The target was a four helix bundle protein from Polyangiaceae.

Target sequence: MAEWPSMTHDHHARLDHENLDVYRCSLEFLHLSLRLVRELPERGEAELRSQLKRAAMSIPLNIAEGAGKPTSADRARYHAIARGSAMECAALIDVCAVAHYLAEDDARSAKQLLLRIVSMLTKMCR

Starting nanobody, numbered sequentially rather than by an antibody scheme: QVQLQESGGGLVQAGGSLRLSCAASGSLDSDVIVGWYRQAPGKQREFVAISVGGDTGEAGSVKGRFTISRDNAKNTVYLQMNSLEPEDTAVYYCNVFKPGALYWGQGTQVTVSA

Structure prediction before any mutation:
Amino acid sequence: MAEWPSMTHDHHARLDHENLDVYRCSLEFLHLSLRLVRELPERGEAELRSQLKRAAMSIPLNIAEGAGKPTSADRARYHAIARGSAMECAALIDVCAVAHYLAEDDARSAKQLLLRIVSMLTKMCR
Amino acid sequence: QVQLQESGGGLVQAGGSLRLSCAASGSLDSDVIVGWYRQAPGKQREFVAISVGGDTGEAGSVKGRFTISRDNAKNTVYLQMNSLEPEDTAVYYCNVFKPGALYWGQGTQVTVSA
Repeated sequence: MAEWPSMTHDHHARLDHENLDVYRCSLEFLHLSLRLVRELPERGEAELRSQLKRAAMSIPLNIAEGAGKPTSADRARYHAIARGSAMECAALIDVCAVAHYLAEDDARSAKQLLLRIVSMLTKMCR
Repeated sequence: QVQLQESGGGLVQAGGSLRLSCAASGSLDSDVIVGWYRQAPGKQREFVAISVGGDTGEAGSVKGRFTISRDNAKNTVYLQMNSLEPEDTAVYYCNVFKPGALYWGQGTQVTVSA
């Protein structure tokens, strides 16, 4: 059994720093998204609710899948998929904001997280 | 602060099944994101499964064979592993994400013999 790197770090340090940063940020956004979908109308908008949840969950899933790939080309491919999902989330947040389903502060916080995620993934796709 | 303890690992023949458990010291509300990862000898830790609310996702290599679930009343996360293959041999770790912090367990060994 391979020994864990460094015994002085907390458990988060087991991932590469860049992957850990974007992964944590994607989980922060996923957590926020679950709260936001509860603010959507209870009746109607089931598809909007489903689309946002699926796109939001796709971000950390593809980051995590890519982190396990042996080649840089495979890793970049998964990071690009995650980036596309983050951009889809941004569009869905815009739809929610136009429909007045979300408070402006919530939409802004969601978009700020997504901008960070997209920025990090853009660097990682190269 | 959340503490996680995995159990249920062991030696199993190819084609067999195991169910891993992860006991959490803190509350597992529906908003809490939980997951399983694994690390085989000489390899990087890799994603296995994630669960949040009523939604789940699995890595492509285990989709259809592994199922993540949770019992929030017992603060426990599970990984049901079916149709096990020797390539599934690894230390399995659960994790929990709460805003601001990502917590990991100490791992449980799963060994699948041919």

All structures and outcomes here were computed, not measured, with each edit's effect inferred from a prediction of the complex.

Step 1 made I33->V + P99->K in the starting nanobody and was predicted to diminish binding. I33, in CDR1, had rested against the target's L27, L30 and H31, whereas the shorter valine reached only L27. In CDR3, lysine did not keep proline's contact with target H31. The pose shifted, and although binder D31 picked up H31, the backbone hydrogen bond from binder G100 to target E28 disappeared, as did binder D55's packing against target M57. Thinner coverage of the leucine patch may have contributed.

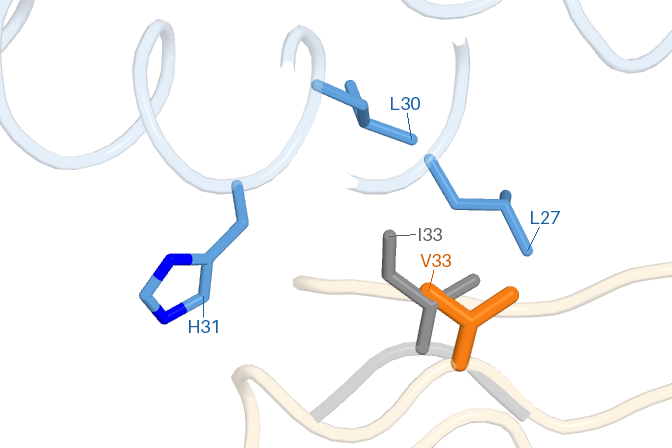
I33->V beside target L27, L30 and H31, with the old side chain in gray, the new one in orange and target residues in blue. These views use one predicted model apiece and draw its polar contacts as dashes; the description keeps to bonds found in a majority of the models.

Step 2, S30->D + K98->I, left predicted binding about the same. Neither CDR1 position 30 nor CDR3 position 98 had a steady hold on the target before or after, which fitted the neutral result, although the pose moved. The starting sequence remained the best design so far.

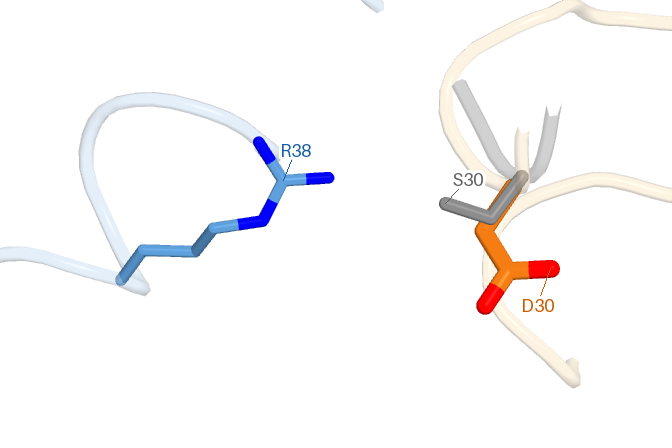
S30->D, shown with target R38.

With G57->M + P99->G in step 3, the nanobody was expected to be a weaker binder. In CDR2, glycine had only grazed the target's M57 and L61, and the new methionine packed against both. However, the pose shifted and binder I50 lost L61, suggesting that the larger side chain displaced an existing contact. Glycine at 99 gave up target H31, and binder G100 again lost its hydrogen bond to target E28. A new contact between binder Q44 and target G68 evidently did not compensate, and the pair was dropped.

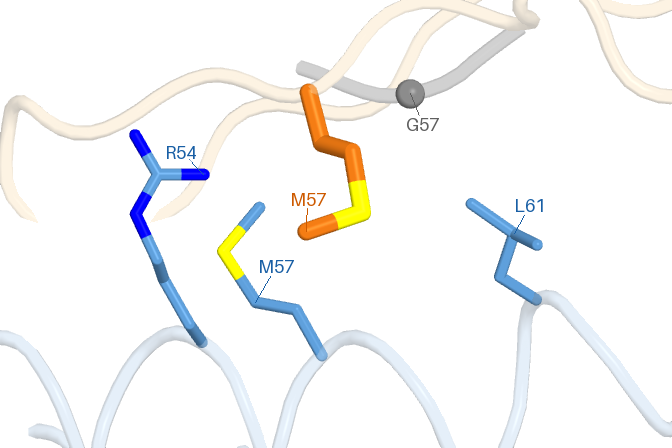
Binder edit G57->M near the target's R54, M57 and L61.

Step 4 tried G57->T + F97->W, a large predicted loss. F97, in CDR3, had lain against target L27 and E28, and binder G57 had sat at the edge of target M57 and L61. The variant could not be placed reliably on the target, so there were no new contacts to read. Both edits added bulk at the interface, and either could have spoiled a close fit.

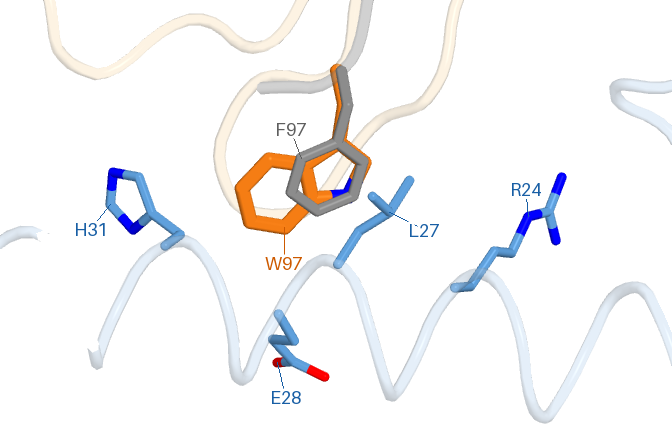
F97->W among target R24, L27, E28 and H31.

D31->Q + L102->Y, in step 5, made the nanobody much less likely to bind, by the model. The CDR1 aspartate had formed a salt bridge with target R38; neutral glutamine could not, and had a backbone hydrogen bond to target H31 instead. In CDR3, leucine had touched only target Y23, while tyrosine spread across W4, Y23, R24 and L27. The pose shifted and binder G100's hydrogen bond to target E28 broke. The broader aromatic contact apparently could not offset the lost polar pairings, or itself disturbed the fit.

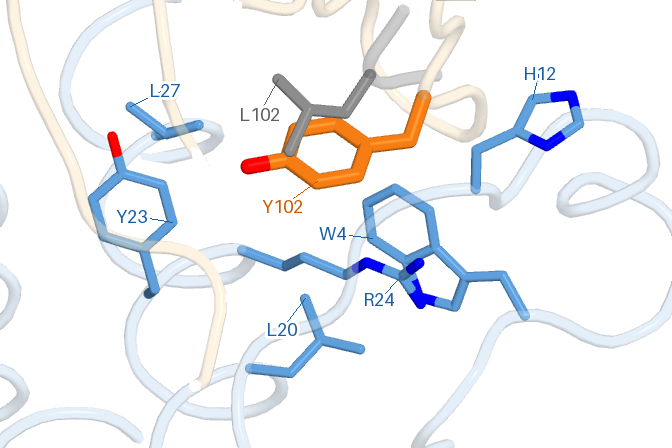
L102->Y with target W4, H12, L20, Y23, R24 and L27.

Step 6 combined E58->Y + A101->I and was predicted to boost binding. The CDR2 glutamate had made no steady contact, and its tyrosine replacement just brushed target L61. CDR3 position 101 had no lasting partner as either alanine or isoleucine. The pose moved, and binder D55 lost its packing against target M57. These contacts did little to explain the gain, but both edits were carried forward in the best design so far.

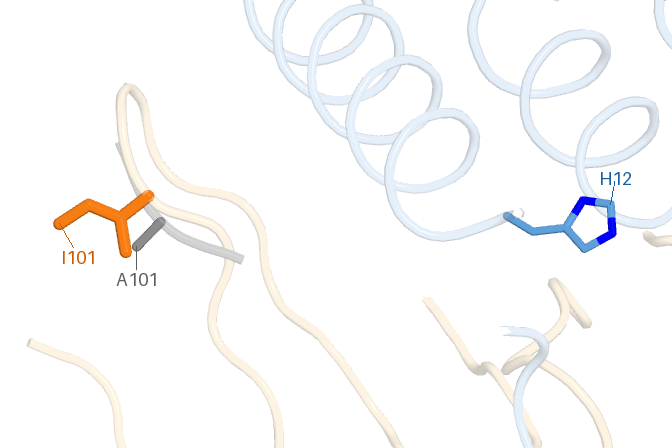
A101->I, shown with target H12.

In step 7, F97->S + P99->N was predicted to bind far worse. These CDR3 residues had covered target L27, E28 and H31, and without them no convincing binding arrangement emerged. Serine is small and polar, so it probably could not replace a phenyl ring against the target's leucine, though the asparagine's share was not separable.

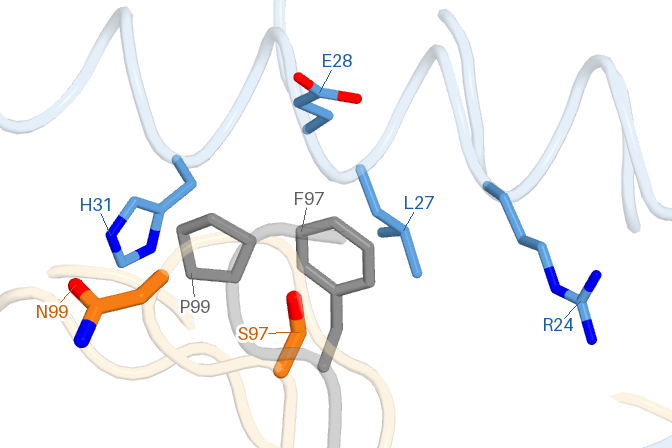
F97->S + P99->N facing target R24, L27, E28 and H31.

Step 8, T56->S + G100->K, gave a predicted gain. CDR2 position 56 only skimmed target M57 with either side chain. In CDR3, glycine's backbone hydrogen bond to target E28 gave way to lysine packing against that glutamate. A positive side chain beside an acidic one was a plausible benefit, although the edit was not tested alone. Binder I33 lost target H31, and binder Q44 lost a hydrogen bond to target D16. Both edits joined the best design so far.

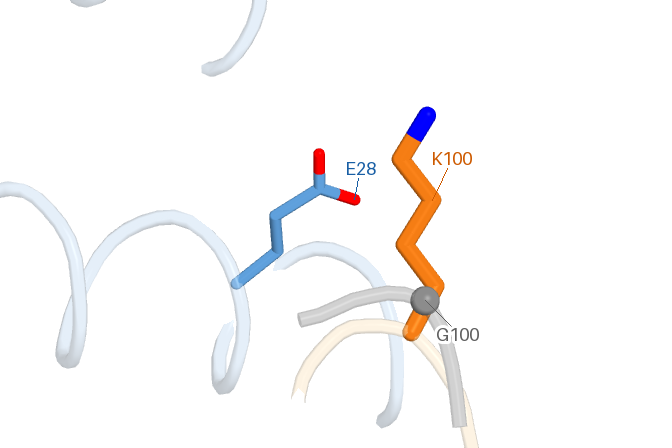
G100->K next to target E28.

After G57->L + F97->Y in step 9, the nanobody was expected to be a much weaker binder. Where glycine had only grazed target L61, leucine packed against target M57 and L61, and binder I50 lost L61, as in step 3. Tyrosine at 97 kept target L27 and E28 but exchanged R24 for H31. In the shifted pose, binder I33 and D55 regained target H31 and M57, respectively, while binder K100 left target E28. Extra bulk at either edited position may have pushed the nanobody out of its earlier fit.

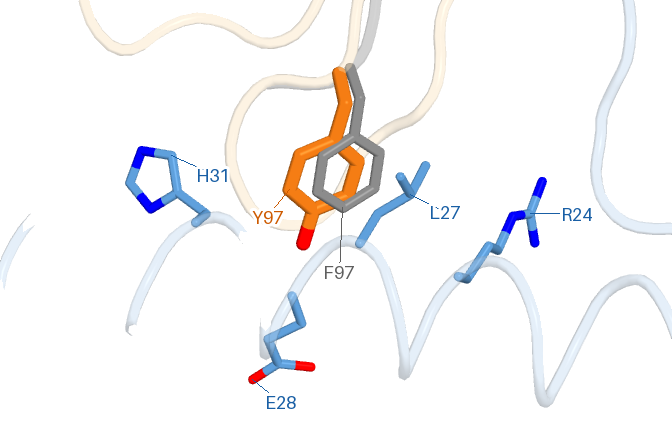
F97->Y among target R24, L27, E28 and H31.

Step 10 introduced I33->L + F97->R and was predicted to diminish binding sharply. Binder I33 had covered target L27 and L30, and F97 had covered R24, L27 and E28; the variant had no dependable pose. Arginine might seem a partner for E28, but it would also bring a charge beside L27 and the positive R24, and it lacks phenylalanine's nonpolar ring.

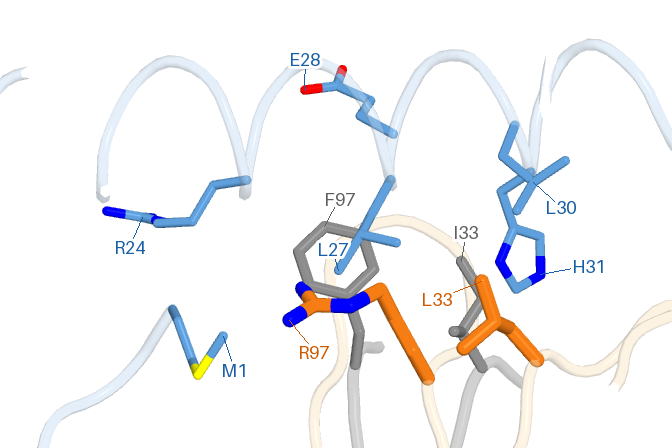
I33->L + F97->R with target M1, R24, L27, E28, L30 and H31.

A large predicted loss followed F97->L + P99->Q in step 11. Leucine still lay against target L27 and E28 but no longer reached R24. Glutamine lost proline's contact with target H31, which binder I33 picked up. Hydrophobicity alone may not have been enough at 97, where the ring's size and flat shape could matter, but the accompanying edit left this uncertain.

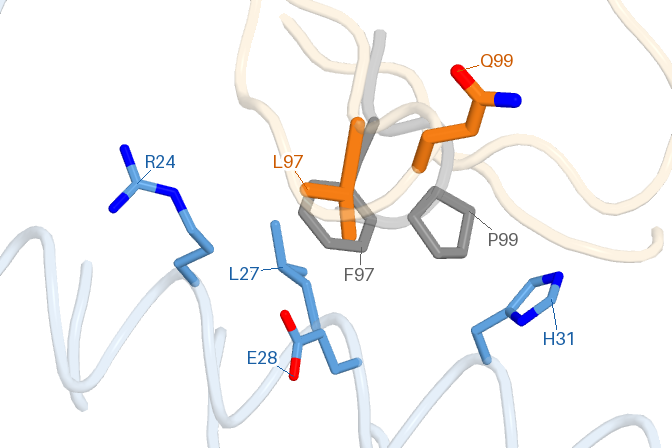
F97->L + P99->Q facing target R24, L27, E28 and H31.

Step 12, I33->L + I50->L, was much less likely to bind, by the model. Leucine at 33 kept target L27 and L30 and added H31, while leucine at 50, in CDR2, kept target L61 and added M57. These added contacts did not explain the loss. Isoleucine branches closer to the backbone than leucine does, and that shape may have suited one or both sites better.

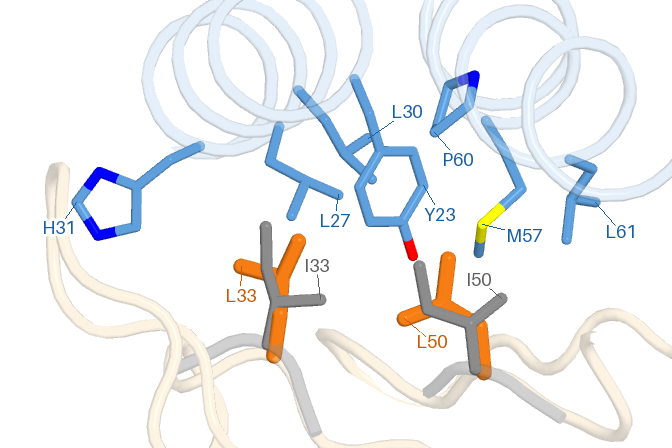
I33->L + I50->L with target Y23, L27, L30, H31, M57, P60 and L61.

S56->R + Y103->P, in step 13, was predicted to bind much worse. Arginine, like serine, hardly met target M57, and CDR3 position 103 had no steady target contact in either form. Elsewhere, binder I50, K100 and L102 lost their respective packing against target L61, E28 and Y23. Binder I33 and F97 gained target H31, and D55 gained target M57. Proline restricts the backbone and might have distorted CDR3, although an effect of arginine could not be excluded.

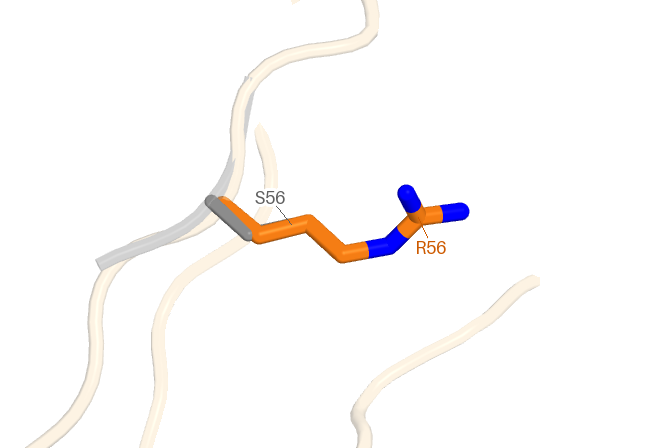
Close-up of S56->R, with no target residue near enough to be drawn.

Step 14 made P99->K + K100->G, with essentially no change in predicted binding. The two CDR3 positions lost their contacts with target H31 and E28, while framework W104 gained one with target W4. Neither P99 nor K100 therefore seemed indispensable, which cautioned against blaming earlier losses on position 99 alone. Moving the lysine by one place also preserved the loop's charge, which may have helped. The step 8 sequence stayed the best design so far.

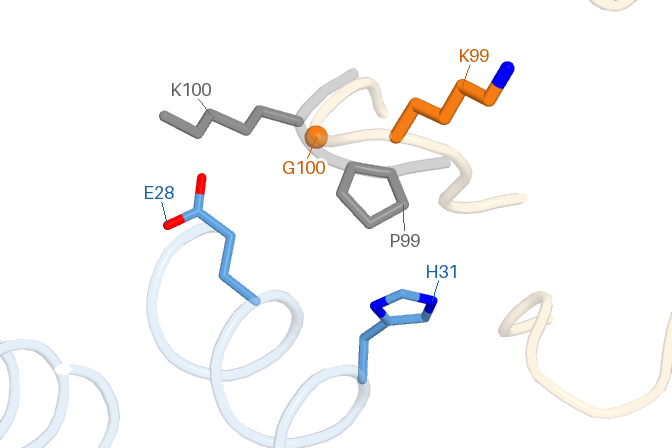
P99->K + K100->G beside target E28 and H31.

With V32->T + K98->I in step 15, the nanobody was expected to be a stronger binder. Neither CDR1 position 32 nor CDR3 position 98 touched the target steadily, before or after. However, binder D31 gained packing against target L34, and binder I33 recovered target H31, suggesting an indirect adjustment of CDR1. K98->I had appeared in the neutral step 2, but with a different partner and background, so neither edit could take the credit. Both were kept in the best design so far.

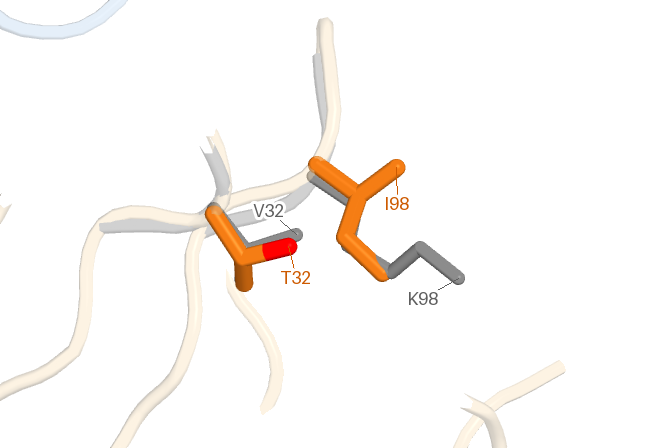
Close-up of V32->T + K98->I, with no target residue within drawing range.

Step 16 tried S30->D + G53->S, and predicted binding held roughly level. Aspartate at 30 lost serine's faint contact with target L34. In CDR2, glycine had grazed target K53, whereas serine packed against L34. Binder D55 also lost its salt bridge to target K53, so the changes may have cancelled out. The edits were not carried forward.

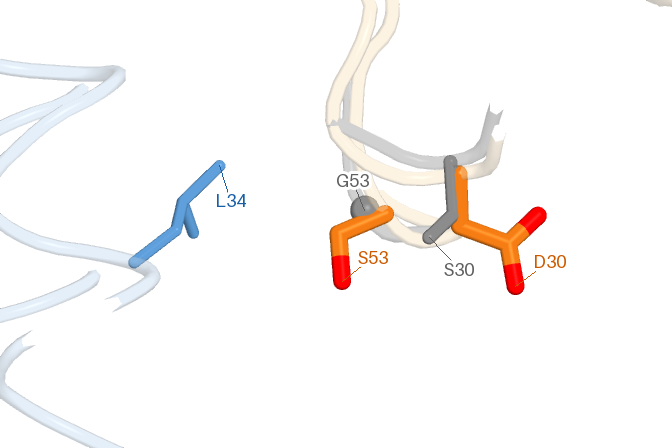
S30->D + G53->S, shown with target L34.

Step 17, D31->Y + F97->E, was predicted to diminish binding greatly. Binder D31 had paired with target R38 and touched L34, and F97 had rested on target L27 and E28. No trustworthy pose remained. Tyrosine removed the charge that complemented R38, while glutamate put a negative charge where it would face a leucine and another glutamate, so either edit could have been responsible.

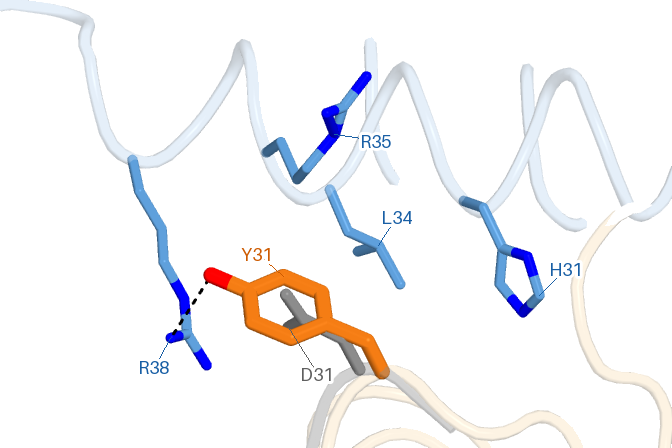
D31->Y near target H31, L34, R35 and R38.

The best design overall came from step 15 and was predicted to bind far better than the start. It carried V32->T + T56->S + E58->Y + K98->I + G100->K + A101->I, and its interface was modelled with confidence.

Final sequence: QVQLQESGGGLVQAGGSLRLSCAASGSLDSDTIVGWYRQAPGKQREFVAISVGGDSGYAGSVKGRFTISRDNAKNTVYLQMNSLEPEDTAVYYCNVFIPKILYWGQGTQVTVSA

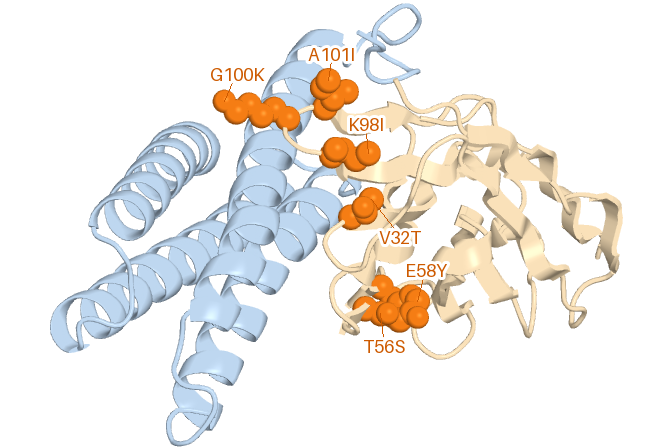
The whole final complex, with the target in pale blue, the binder in pale orange and side chains that differ from the start as orange spheres.

For this target, the predictions favored closely fitted nonpolar side chains along its helices. Binder F97 lay on target L27 and E28, I33 on L27, L30 and H31, V52 on L30 and L34, and F47 and I50 on L61. Binder L102 and Y37 met target Y23, with Y37 also forming a hydrogen bond. In the final model, binder I101 reached target M1, and framework R45 and W104 rested on target P5.

Around that core, the favored design had complementary polar partners: binder D31 for target R38, D55 for K53, K100 for E28 and Q44 for D16. The acidic residue at 31 looked most worth keeping, since both replacements came with large predicted losses. The D55 salt bridge and the contacts of K100 and P99 could be lost with little net change.

The predictions argued against replacing F97, even with another aromatic residue, changing I33, or enlarging G57. They also disfavored the variants containing L50, Y102, or R56 with P103. Because all edits came in pairs, these were recurring patterns or warnings rather than isolated effects. Added contacts alone were a poor guide, and the predicted gains came from keeping the core residues and D31 while adjusting the loop positions around them.